# A helical minibinder against a TNase-like protein

The starting design was a 93-residue minibinder that laid three helices against its target, a TNase-like domain-containing protein from Bacteriovoracales. All structures and binding outcomes here were computed by a predictive model, not measured.

Target sequence: MTKIKLLLLALLQLSIYAISFEGKVLYIHDGDTMTVYSDFLGKKKNIRMLGIDTPEVNFNGNTQGQISLDARDFLRSLVPIGSMVTIDLGRDGDLNTRRLLGTVLYKGQDINYEMLKSGLAVPYFIEPFDKEIMYKYMEISERVFLEEIGLYALDVQLPYEFRMSVQNRVGTNYVGDLKTKILYSPEDGHLVPPYRRLFIRSFERAMQLGYKLFTK

Starting binder: MARELTASGLTATEIARGYRESGASDDPAELRAYRAFRRAERDLDAEYHRYKRRDRRGEATDRDDRRLNRAVDDYRRANDRFLAAYRRSQARR

Co-folded model of the target and the binder:
Amino acid sequence: MTKIKLLLLALLQLSIYAISFEGKVLYIHDGDTMTVYSDFLGKKKNIRMLGIDTPEVNFNGNTQGQISLDARDFLRSLVPIGSMVTIDLGRDGDLNTRRLLGTVLYKGQDINYEMLKSGLAVPYFIEPFDKEIMYKYMEISERVFLEEIGLYALDVQLPYEFRMSVQNRVGTNYVGDLKTKILYSPEDGHLVPPYRRLFIRSFERAMQLGYKLFTK
Amino acid sequence: MARELTASGLTATEIARGYRESGASDDPAELRAYRAFRRAERDLDAEYHRYKRRDRRGEATDRDDRRLNRAVDDYRRANDRFLAAYRRSQARR
């Protein structure tokens, strides 16, 4: 291997290390959002936990009620405020934004995964999304769904649908079923079980991913 | 490798919820620690929202950062003391 090839490989590895940082948890807002302080960045960052969605404590002055506080309190139980966590942004992370999408790691555990396992979060995948993480999160959530744990035992509006309702908006993304590879129009996305929905903005992109449009 | 008992066991937040559901503790030390934890919770909420308002307006300073960090540290100490008091009370039963 030439010295130039070794240098290029080292530069690639360096970008991987720059995508992860340690932070002190300063506050937990709801079941999928926290504020951390990073000594590495010298800043506070808002972390949105990637691939999951929890009932809203406060979205534009609106709440999903006690279940949203239950999800927040459960996250606080997994990662007490004041703890040191690792924030993994993956390969697509942008450290320059005030709000970061990432996986929270604590004491050797993927906390995003633990929220799903509790049934107090549902998967929330917007294409492009890491395939290994997506199927891992779908697999645990399918089990939680079948066992009727947490949100799946309750008649609770999904957080995505709640946000759309509060904003007086309709969804514009196609919804792909991760299991059947059937693509649904935005208005038919509810036909896909909540734990296996992939939101896709472009019909052309969905076709490239091997989805087939739902027809009656 | 064995999991941390505190990570796999009850946390201060879970104990506080169960306390509300199951009735008041009759252990004076546990009750004092619970009340201190609830005060630290309220204080942290207030300090964080004060900090957030100032930060949003571009007015947050290093002094604001230190003040918030103190409230976070106070919360963590109260959390740990409550958890410890709860465990001591359970061991005596």
């Amino acid at each position: 291997m030439t010295k130039i090839k070794l240098l290029l490989l080292a530069l690639l590895q360096l970008s991987i290390y720059a995508i992860s940082f340690e932070g002190k948890v300063l506050y937990i807002h709801d079941g999928d959002t926290m504020t951390v302080y990073s000594d590495f960045l010298g800043k506070k960052k808002n972390i949105r936990m990637l691939g999951i969605d929890t009932p809203e404590v406060n979205f534009n002055g609106n709440t999903q009620g006690q279940i949203s506080l239950d999800a927040r309190d459960f996250l606080r139980s997994l990662v007490p405020i004041g703890s040191m966590v690792t924030i993994d942004l993956g390969r697509d992370g942008d450290l320059n934004t005030r709000r970061l999408l990432g996986t929270v790691l604590y004491k050797g555990q993927d906390i995003n995964y633990e929220m799903l396992k509790s049934g107090l979060a549902v998967p929330y995948f917007i294409e492009p999304f890491d395939k290994e993480i997506m199927y891992k999160y779908m697999e645990i959530s399918e089990r939680v769904f079948l066992e009727e744990i947490g949100l799946y035992a309750l008649d609770v509006q999904l957080p995505y649908e709640f946000r759309m309702s509060v904003q007086n908006r309709v969804g514009t993304n196609y919804v792909g079923d991760l299991k059947t590879k059937i693509l649904y129009s935005p208005e038919d996305g509810h036909l896909v079980p909540p734990y296996r929905r992939l939101f896709i903005r472009s019909f052309e992109r969905a076709m490239q991913l091997g989805y087939k449009l739902f027809t009656k | 490798m064995a999991r941390e008992l505190t990570a796999s066991g009850l946390t201060a937040t879970e104990i506080a919820r169960g306390y509300r559901e199951s009735g008041a503790s009759d252990d004076p030390a546990e009750l004092r620690a619970y009340r201190a934890f609830r005060r630290a919770e309220r204080d942290l909420d207030a300090e964080y929202h004060r900090y957030k308002r100032r930060d949003r307006r571009g007015e947050a300073t290093d002094r604001d950062d230190r003040r918030l960090n103190r409230a976070v540290d106070d919360y963590r100490r109260a959390n740990d003391r409550f958890l410890a008091a709860y465990r001591r009370s359970q061991a005596r039963r």

On binder helix 2, Tyr48 rested against target Tyr27, His29 and Thr35, hydrogen-bonding to the last two. Binder Leu44 covered target Tyr27 and Ile81, and binder Asp45 hydrogen-bonded to that same tyrosine.

From helix 3, Val72, Tyr75 and Arg76 met target Leu26, Ile81 and Ser83, respectively, while binder Asp65 and Asp73 formed salt bridges with target Lys44 and Lys24. Helix 1 and its preceding loop leaned on a target helix at Asp73 and Ser77.

## 1. Tyr48→Gly

With the starting design as the baseline, Tyr48→Gly sharply lowered predicted affinity. The tyrosine had offered target Tyr27, His29 and Thr35 a broad ring tipped with a hydroxyl, and without it no reliable pose emerged. Glycine has no side chain and also destabilizes helices, so either effect could have contributed.

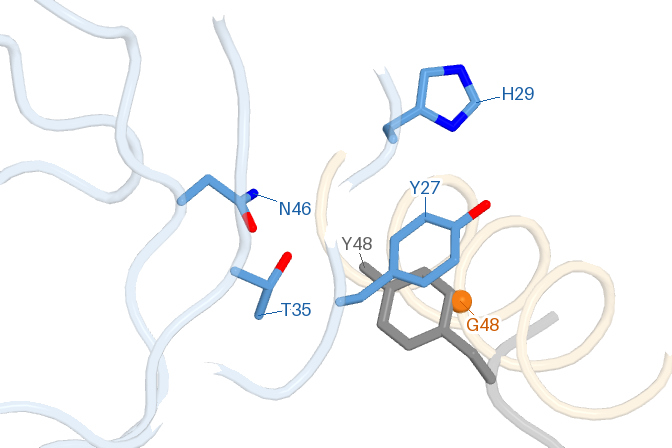
Tyr48→Gly beside target Tyr27, His29, Thr35 and Asn46, with the old side chain gray, the new residue orange and target residues blue. Only one of the repeated predictions is pictured each time, with dashes for its possible hydrogen bonds; the text goes by what most predictions agree on, which may be fewer bonds.

## 2. Glu14→His, Asp55→Ser, Tyr75→Gln

What Glu14→His, Asp55→Ser and Tyr75→Gln did to predicted binding was weaken it greatly. Binder Glu14 had touched target Ser77, binder Tyr75 had covered target Ile81, and binder Asp55 had lacked a steady partner. The variant could not be placed with confidence. Polar glutamine may have suited the isoleucine poorly, but the three effects were not separated.

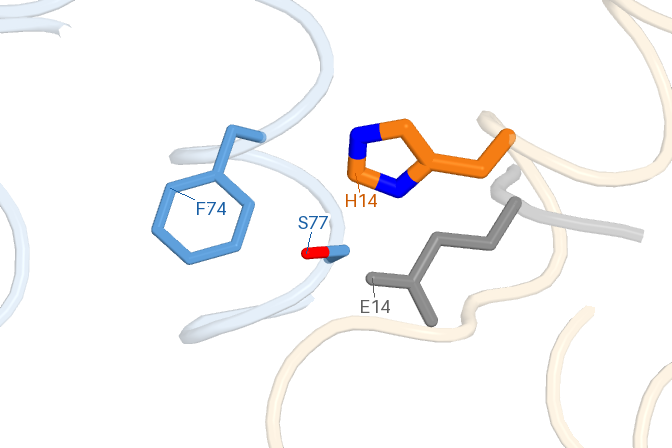
Glu14→His near target Phe74 and Ser77.

## 3. Leu5→Pro

Once Leu5→Pro was introduced, the design became a tighter binder in the prediction, and the new running best. Neither residue at this loop position made lasting contact with the target. Proline restricts the backbone and may have steadied the loop, though the contacts did not explain the gain.

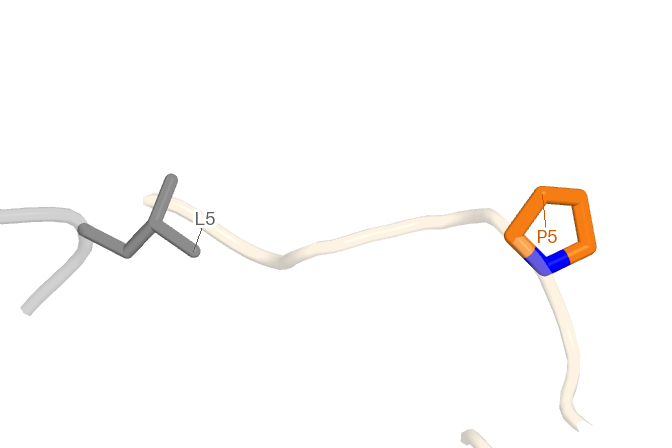
Leu5→Pro, with the old binder laid onto the new pose and no target residue close enough to draw.

## 4. Thr6→Tyr, Ala12→Gly, Thr13→Tyr, Ala16→Phe

Incorporating Thr6→Tyr, Ala12→Gly, Thr13→Tyr and Ala16→Phe boosted predicted affinity, and all four were carried forward. On helix 1, Thr13 had reached only target Asp73, whereas tyrosine spread across target Asp70, Asp73 and Phe74. Binder Gly12 grazed target Ser77, which binder Thr11 and Glu14 released. Binder Tyr6 and Phe16 found no steady partners. Wider aromatic coverage of the target helix plausibly helped, although no change was tested alone.

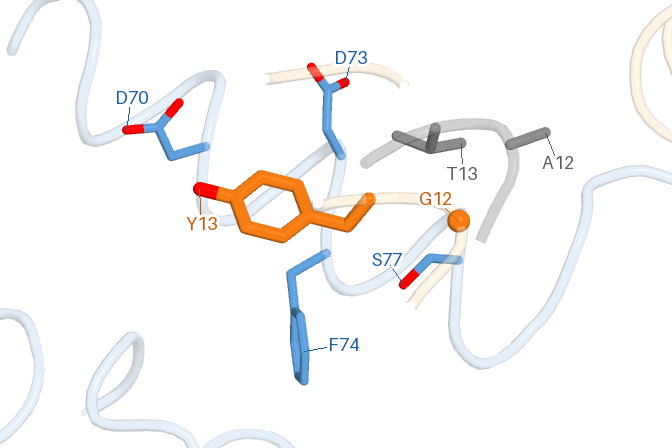
Thr13→Tyr and Ala12→Gly near target Asp70, Asp73, Phe74 and Ser77, with the old binder laid onto the new pose.

## 5. Gly18→Ala

Once Gly18→Ala was made, the binder was predicted to grip the target about as tightly as the running best did. Alanine generally suits a helix better than glycine, but neither engaged the target from this spot on helix 1. The running best stayed as it was.

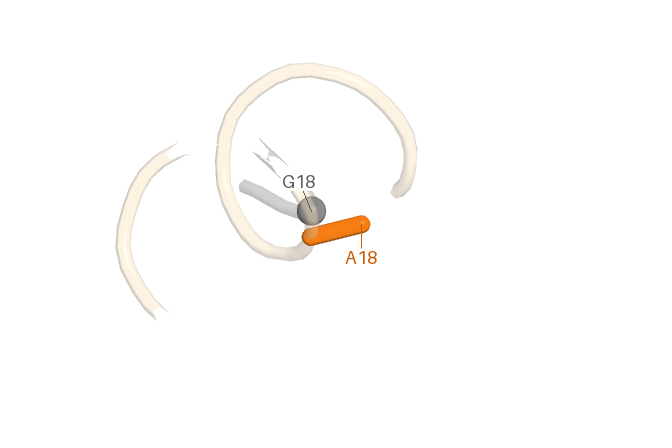
Gly18→Ala, with no target residue near enough to show.

## 6. Gly12→Ala, Tyr75→Asp, Arg76→Gln

In this model, Gly12→Ala, Tyr75→Asp and Arg76→Gln appeared to leave the binder far worse at binding. It adopted a different pose, with binder position 75 moving from target Ile81 to Tyr27. Binder Arg76 had met target Pro80 and hydrogen-bonded to Ser83; glutamine instead bonded to the backbone of target Leu26. Binder position 12 lost its light touch on target Ser77. Trading a ring for a charge beside a hydrophobic isoleucine was one likely cost.

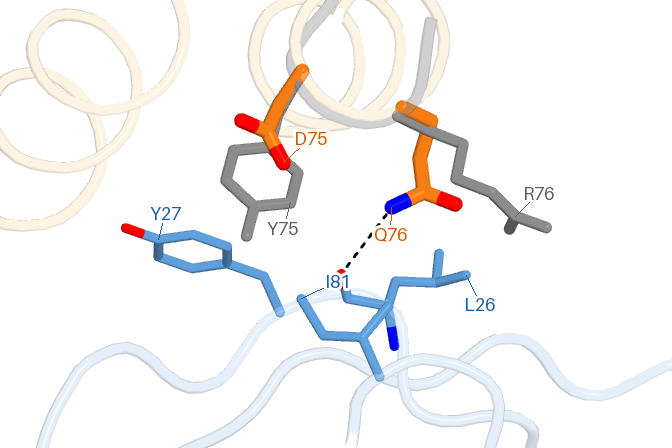
Arg76→Gln and Tyr75→Asp near target Leu26, Tyr27 and Ile81, with the old binder laid onto the new pose.

## 7. Gly18→Ala, Ala24→Asp, Asn69→Asp

With the running best as the baseline, Gly18→Ala, Ala24→Asp and Asn69→Asp raised predicted affinity, and all three were kept. On helix 3, Asn69 had hydrogen-bonded to target Lys24, while aspartate merely brushed target Leu26. Binder positions 18 and 24 had no steady contacts before or after.

The pose shifted, however. Binder Tyr13 left target Asp70 and Asp73, binder Phe16 reached target Asp70, and target Ser77 gained packing from binder Ile15 and a hydrogen bond from the backbone of binder Gly12. The benefit may have come from this reseating of helix 1.

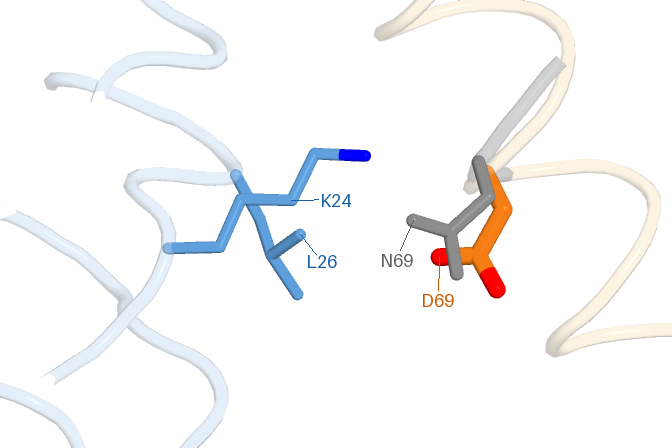
Asn69→Asp near target Lys24 and Leu26.

## 8. Tyr6→Leu

What Tyr6→Leu did to predicted binding was leave it essentially as it was, and the change was not kept. In the running best, this loop tyrosine skimmed target Tyr106 and Lys107; leucine skimmed target Ser77, Leu78 and Lys107. Such glancing contacts seemed to matter little. A salt bridge from binder Asp45 to target Arg76 also disappeared without evident cost.

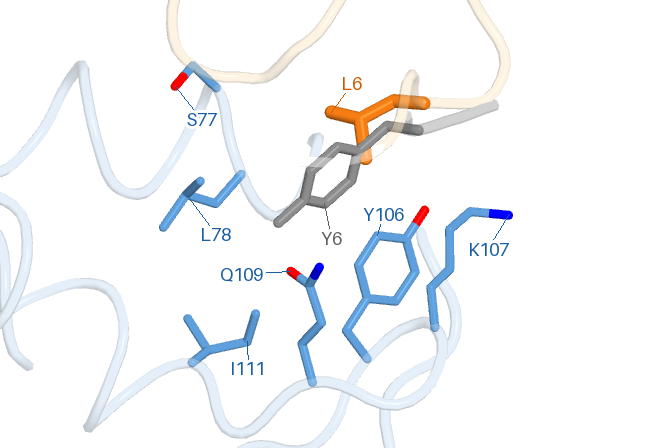
Tyr6→Leu among target residues including Ser77, Leu78, Tyr106 and Lys107.

## 9. Phe16→Asn, Glu41→Trp, Tyr51→Phe, Tyr75→Phe

Once Phe16→Asn, Glu41→Trp, Tyr51→Phe and Tyr75→Phe were introduced, the design became a much weaker binder in the model, with no dependable pose. By now, binder Phe16 had settled across target Asp70, Asp73 and Phe74, and binder Glu41 paired with target Arg76, despite the like charge of target Asp73 nearby. The two tyrosines had rested on target Lys44 and Ile81. Removing a ring and a salt bridge looked more drastic than trimming two hydroxyls, but any of these could have mattered.

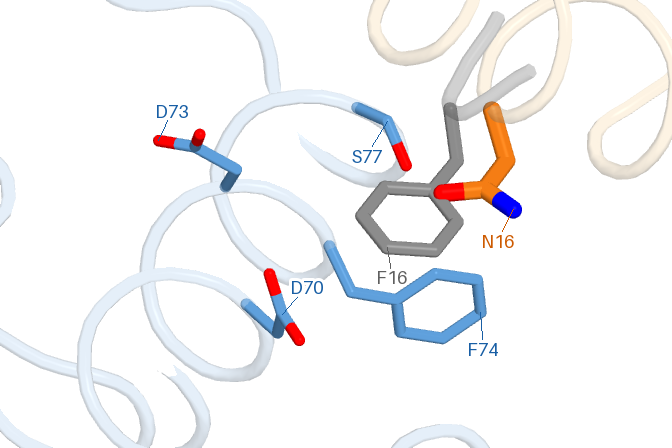
Phe16→Asn near target Asp70, Asp73, Phe74 and Ser77, with the variant laid onto the earlier pose.

## 10. Glu4→Arg, Tyr6→Pro, Tyr13→Phe, Arg76→Met

Incorporating Glu4→Arg, Tyr6→Pro, Tyr13→Phe and Arg76→Met reduced computed affinity steeply. Binder Arg76 had hydrogen-bonded to the backbone of target Gly82; methionine, unable to donate that bond, lay against target Ile81. Binder positions 6 and 13 lost faint contacts, and position 4 still had none.

In a shifted pose, binder Glu41 and Asp45 gained salt bridges to target Arg72, while helix 2 lost some packing on target Tyr27, Thr35 and Ile81. The new charge pairs apparently could not compensate.

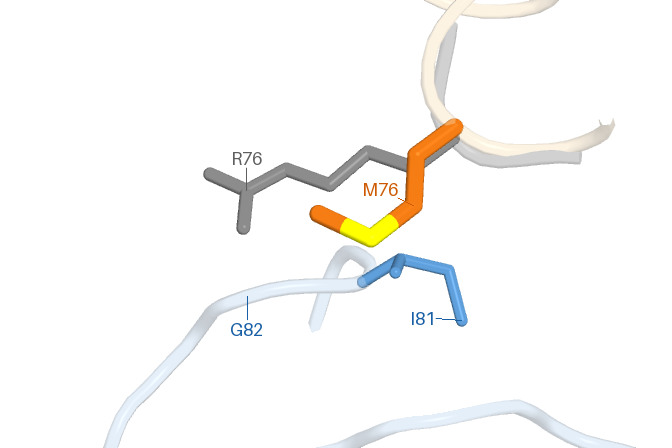
Arg76→Met near target Ile81 and Gly82, with the old binder laid onto the new pose.

## 11. Glu4→Asp, Asp55→Glu, Leu83→Gln, Ala91→Arg

Once Glu4→Asp, Asp55→Glu, Leu83→Gln and Ala91→Arg were made, the binder's modelled grip was about as tight as that of the running best, and none was retained. Binder position 55 lost a salt bridge to target Arg98, binder Gln83 grazed target Pro80, and the other two sites stayed unengaged. That bridge seemed dispensable, unless another change offset its loss.

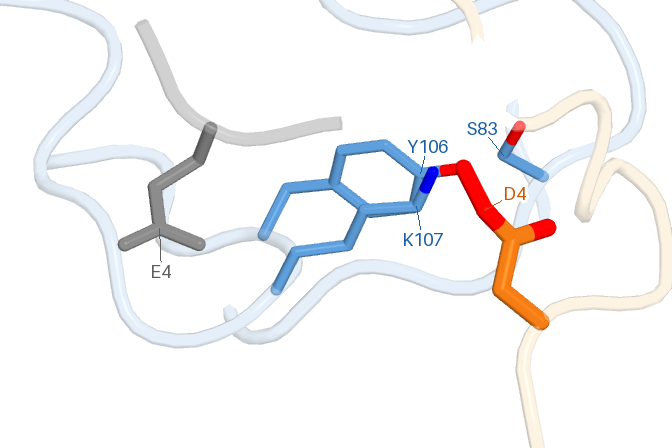
Glu4→Asp with target Ser83, Tyr106 and Lys107, the old binder laid onto the new pose.

## 12. Met1→His, Tyr19→Ser, Leu44→Phe, Tyr75→Phe

In this model, Met1→His, Tyr19→Ser, Leu44→Phe and Tyr75→Phe appeared to leave the binder much worse at binding, and its placement became uncertain. Binder Met1 had been free of steady contacts, but binder Tyr19 had covered target Arg76 and Ser77, a long reach for serine. Binder Leu44 and Tyr75 had shared target Ile81, so a bulkier residue at 44 may also have crowded that patch.

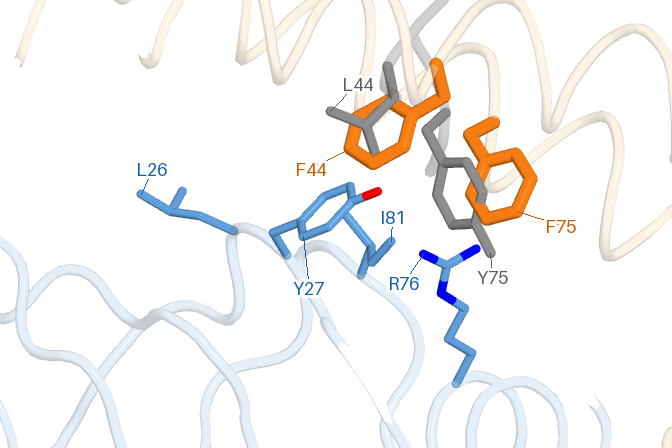
Leu44→Phe and Tyr75→Phe near target Leu26, Tyr27, Arg76 and Ile81.

## 13. Phe16→Tyr, Arg20→Glu, Tyr75→Phe, Arg76→Lys

Against the running best, Phe16→Tyr, Arg20→Glu, Tyr75→Phe and Arg76→Lys greatly lowered predicted affinity. The pose shifted, and helix 1 lost much of its hold: binder Tyr16 only brushed target Ser77, which binder Ile15 and Tyr19 released. Reversing the charge at binder position 20 removed a salt bridge to target Asp70 and may have added repulsion. Binder Phe75 still covered target Ile81, while binder Lys76 touched target Gly82 without arginine's hydrogen bond.

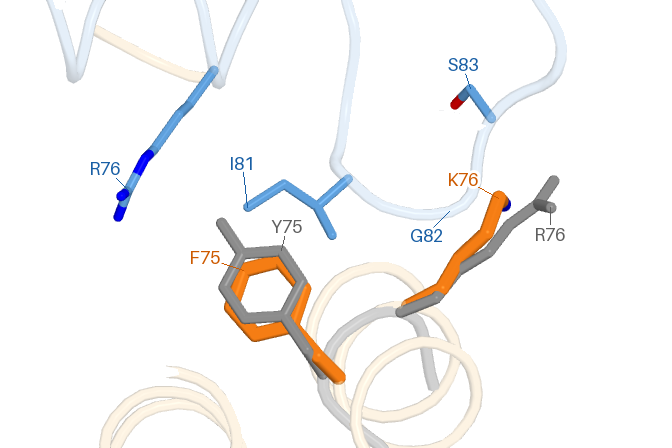
Binder Arg76→Lys and Tyr75→Phe near target Arg76, Ile81, Gly82 and Ser83.

## 14. Arg76→Leu

What Arg76→Leu did to modelled binding was weaken it severely, leaving no trustworthy pose. Here the binder's arginine was changed alone. It had lain against target Gly82 and hydrogen-bonded to its backbone, which leucine's side chain cannot do. A need for arginine's reach and branched donor group would also fit the glutamine, methionine and lysine variants, though each carried other changes.

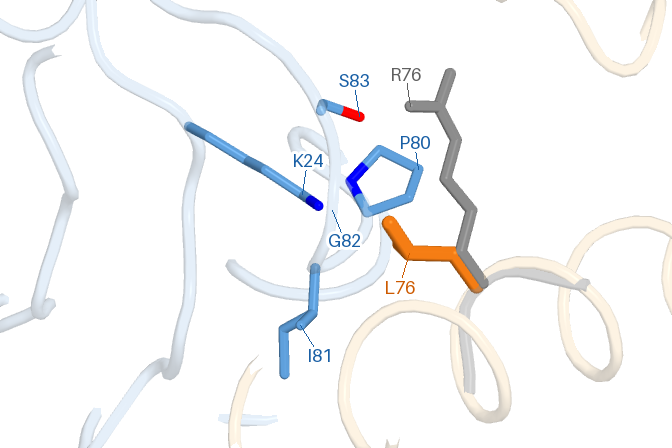
Arg76→Leu near target Lys24, Pro80, Ile81, Gly82 and Ser83, with the variant laid onto the earlier pose.

## 15. Ala7→Ser, Phe16→Met, Arg20→Phe

Once Ala7→Ser, Phe16→Met and Arg20→Phe were introduced, the design became a far weaker binder by prediction. Binder Phe16 had spanned target Asp70, Asp73 and Phe74, but methionine kept only the last. Binder Phe20 exchanged arginine's salt bridge for light contact with target Asp70 and Phe74, and binder position 7 remained unengaged. Despite gains at target Lys44 and Ile81, hydrogen bonds to target Ser77 and His29 vanished. A poorer fit of helix 1 was the likely cause.

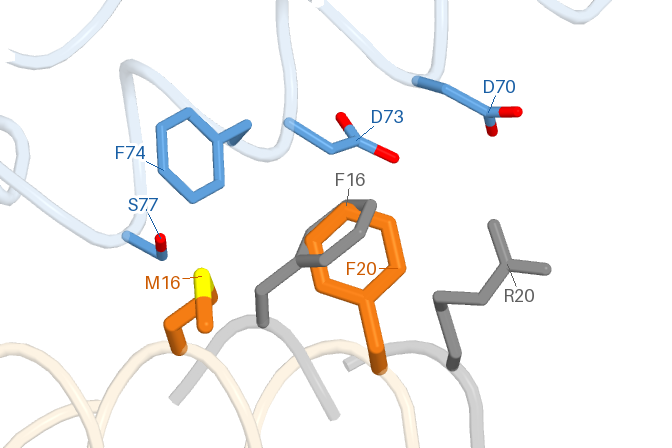
Phe16→Met and Arg20→Phe near target Asp70, Asp73, Phe74 and Ser77.

## 16. Glu4→Ile, Tyr48→Ala, Val72→Glu

Incorporating Glu4→Ile, Tyr48→Ala and Val72→Glu reduced predicted affinity by a wide margin. Binder Ala48 still touched target Tyr27 but lost His29 and Thr35, and binder Glu72 put a charge where valine had met hydrophobic target Leu26. Binder Ile4 gained target Lys107 and Gln109, and salt bridges formed to target Arg72 and Asp73 as one to Lys24 broke. Losing the tyrosine probably contributed, as with glycine earlier.

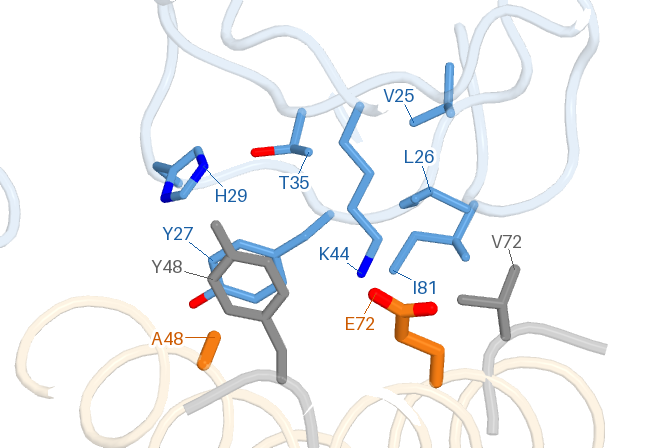
Val72→Glu and Tyr48→Ala among target residues including Leu26, Tyr27, His29 and Thr35.

## What this target wanted from a binder

The overall best was variant 7, predicted to bind far better than the start. It carried Leu5→Pro, Thr6→Tyr, Ala12→Gly, Thr13→Tyr, Ala16→Phe, Gly18→Ala, Ala24→Asp and Asn69→Asp, and its interface was modelled with confidence.

Final binder: MAREPYASGLTGYEIFRAYRESGDSDDPAELRAYRAFRRAERDLDAEYHRYKRRDRRGEATDRDDRRLDRAVDDYRRANDRFLAAYRRSQARR

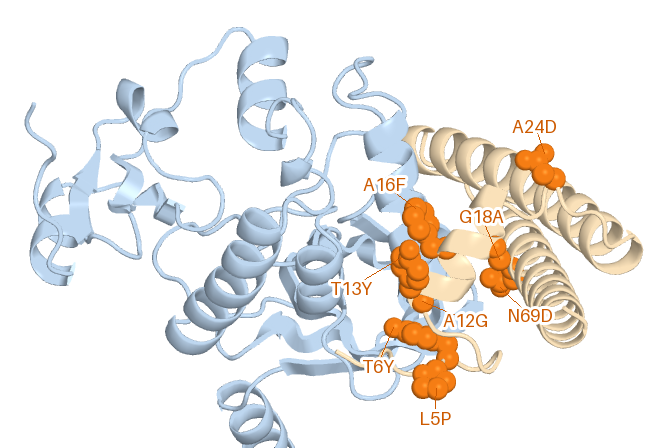
The final complex, with the target pale blue, the binder pale orange and side chains that differ from the start as orange spheres.

The predictions most clearly favored two binder residues, each tested alone: Tyr48, with its ring and hydroxyl at target Tyr27, His29 and Thr35, and Arg76, donating a hydrogen bond at target Gly82. Grouped changes suggested compact hydrophobic residues at binder positions 44 and 72 and a ring at 75, covering target Leu26, Tyr27 and Ile81. Along the target helix from Asp70 to Ser77, they favored binder Phe16, Tyr19 and a positive charge at 20. Binder positions 6 and 18 tolerated the substitutions tried.

The predictions argued against shrinking the interface rings, placing acids against the hydrophobic patch, or replacing binder Arg20 or Arg76. New salt bridges elsewhere did not rescue variants that gave up the central packing and hydrogen bonds.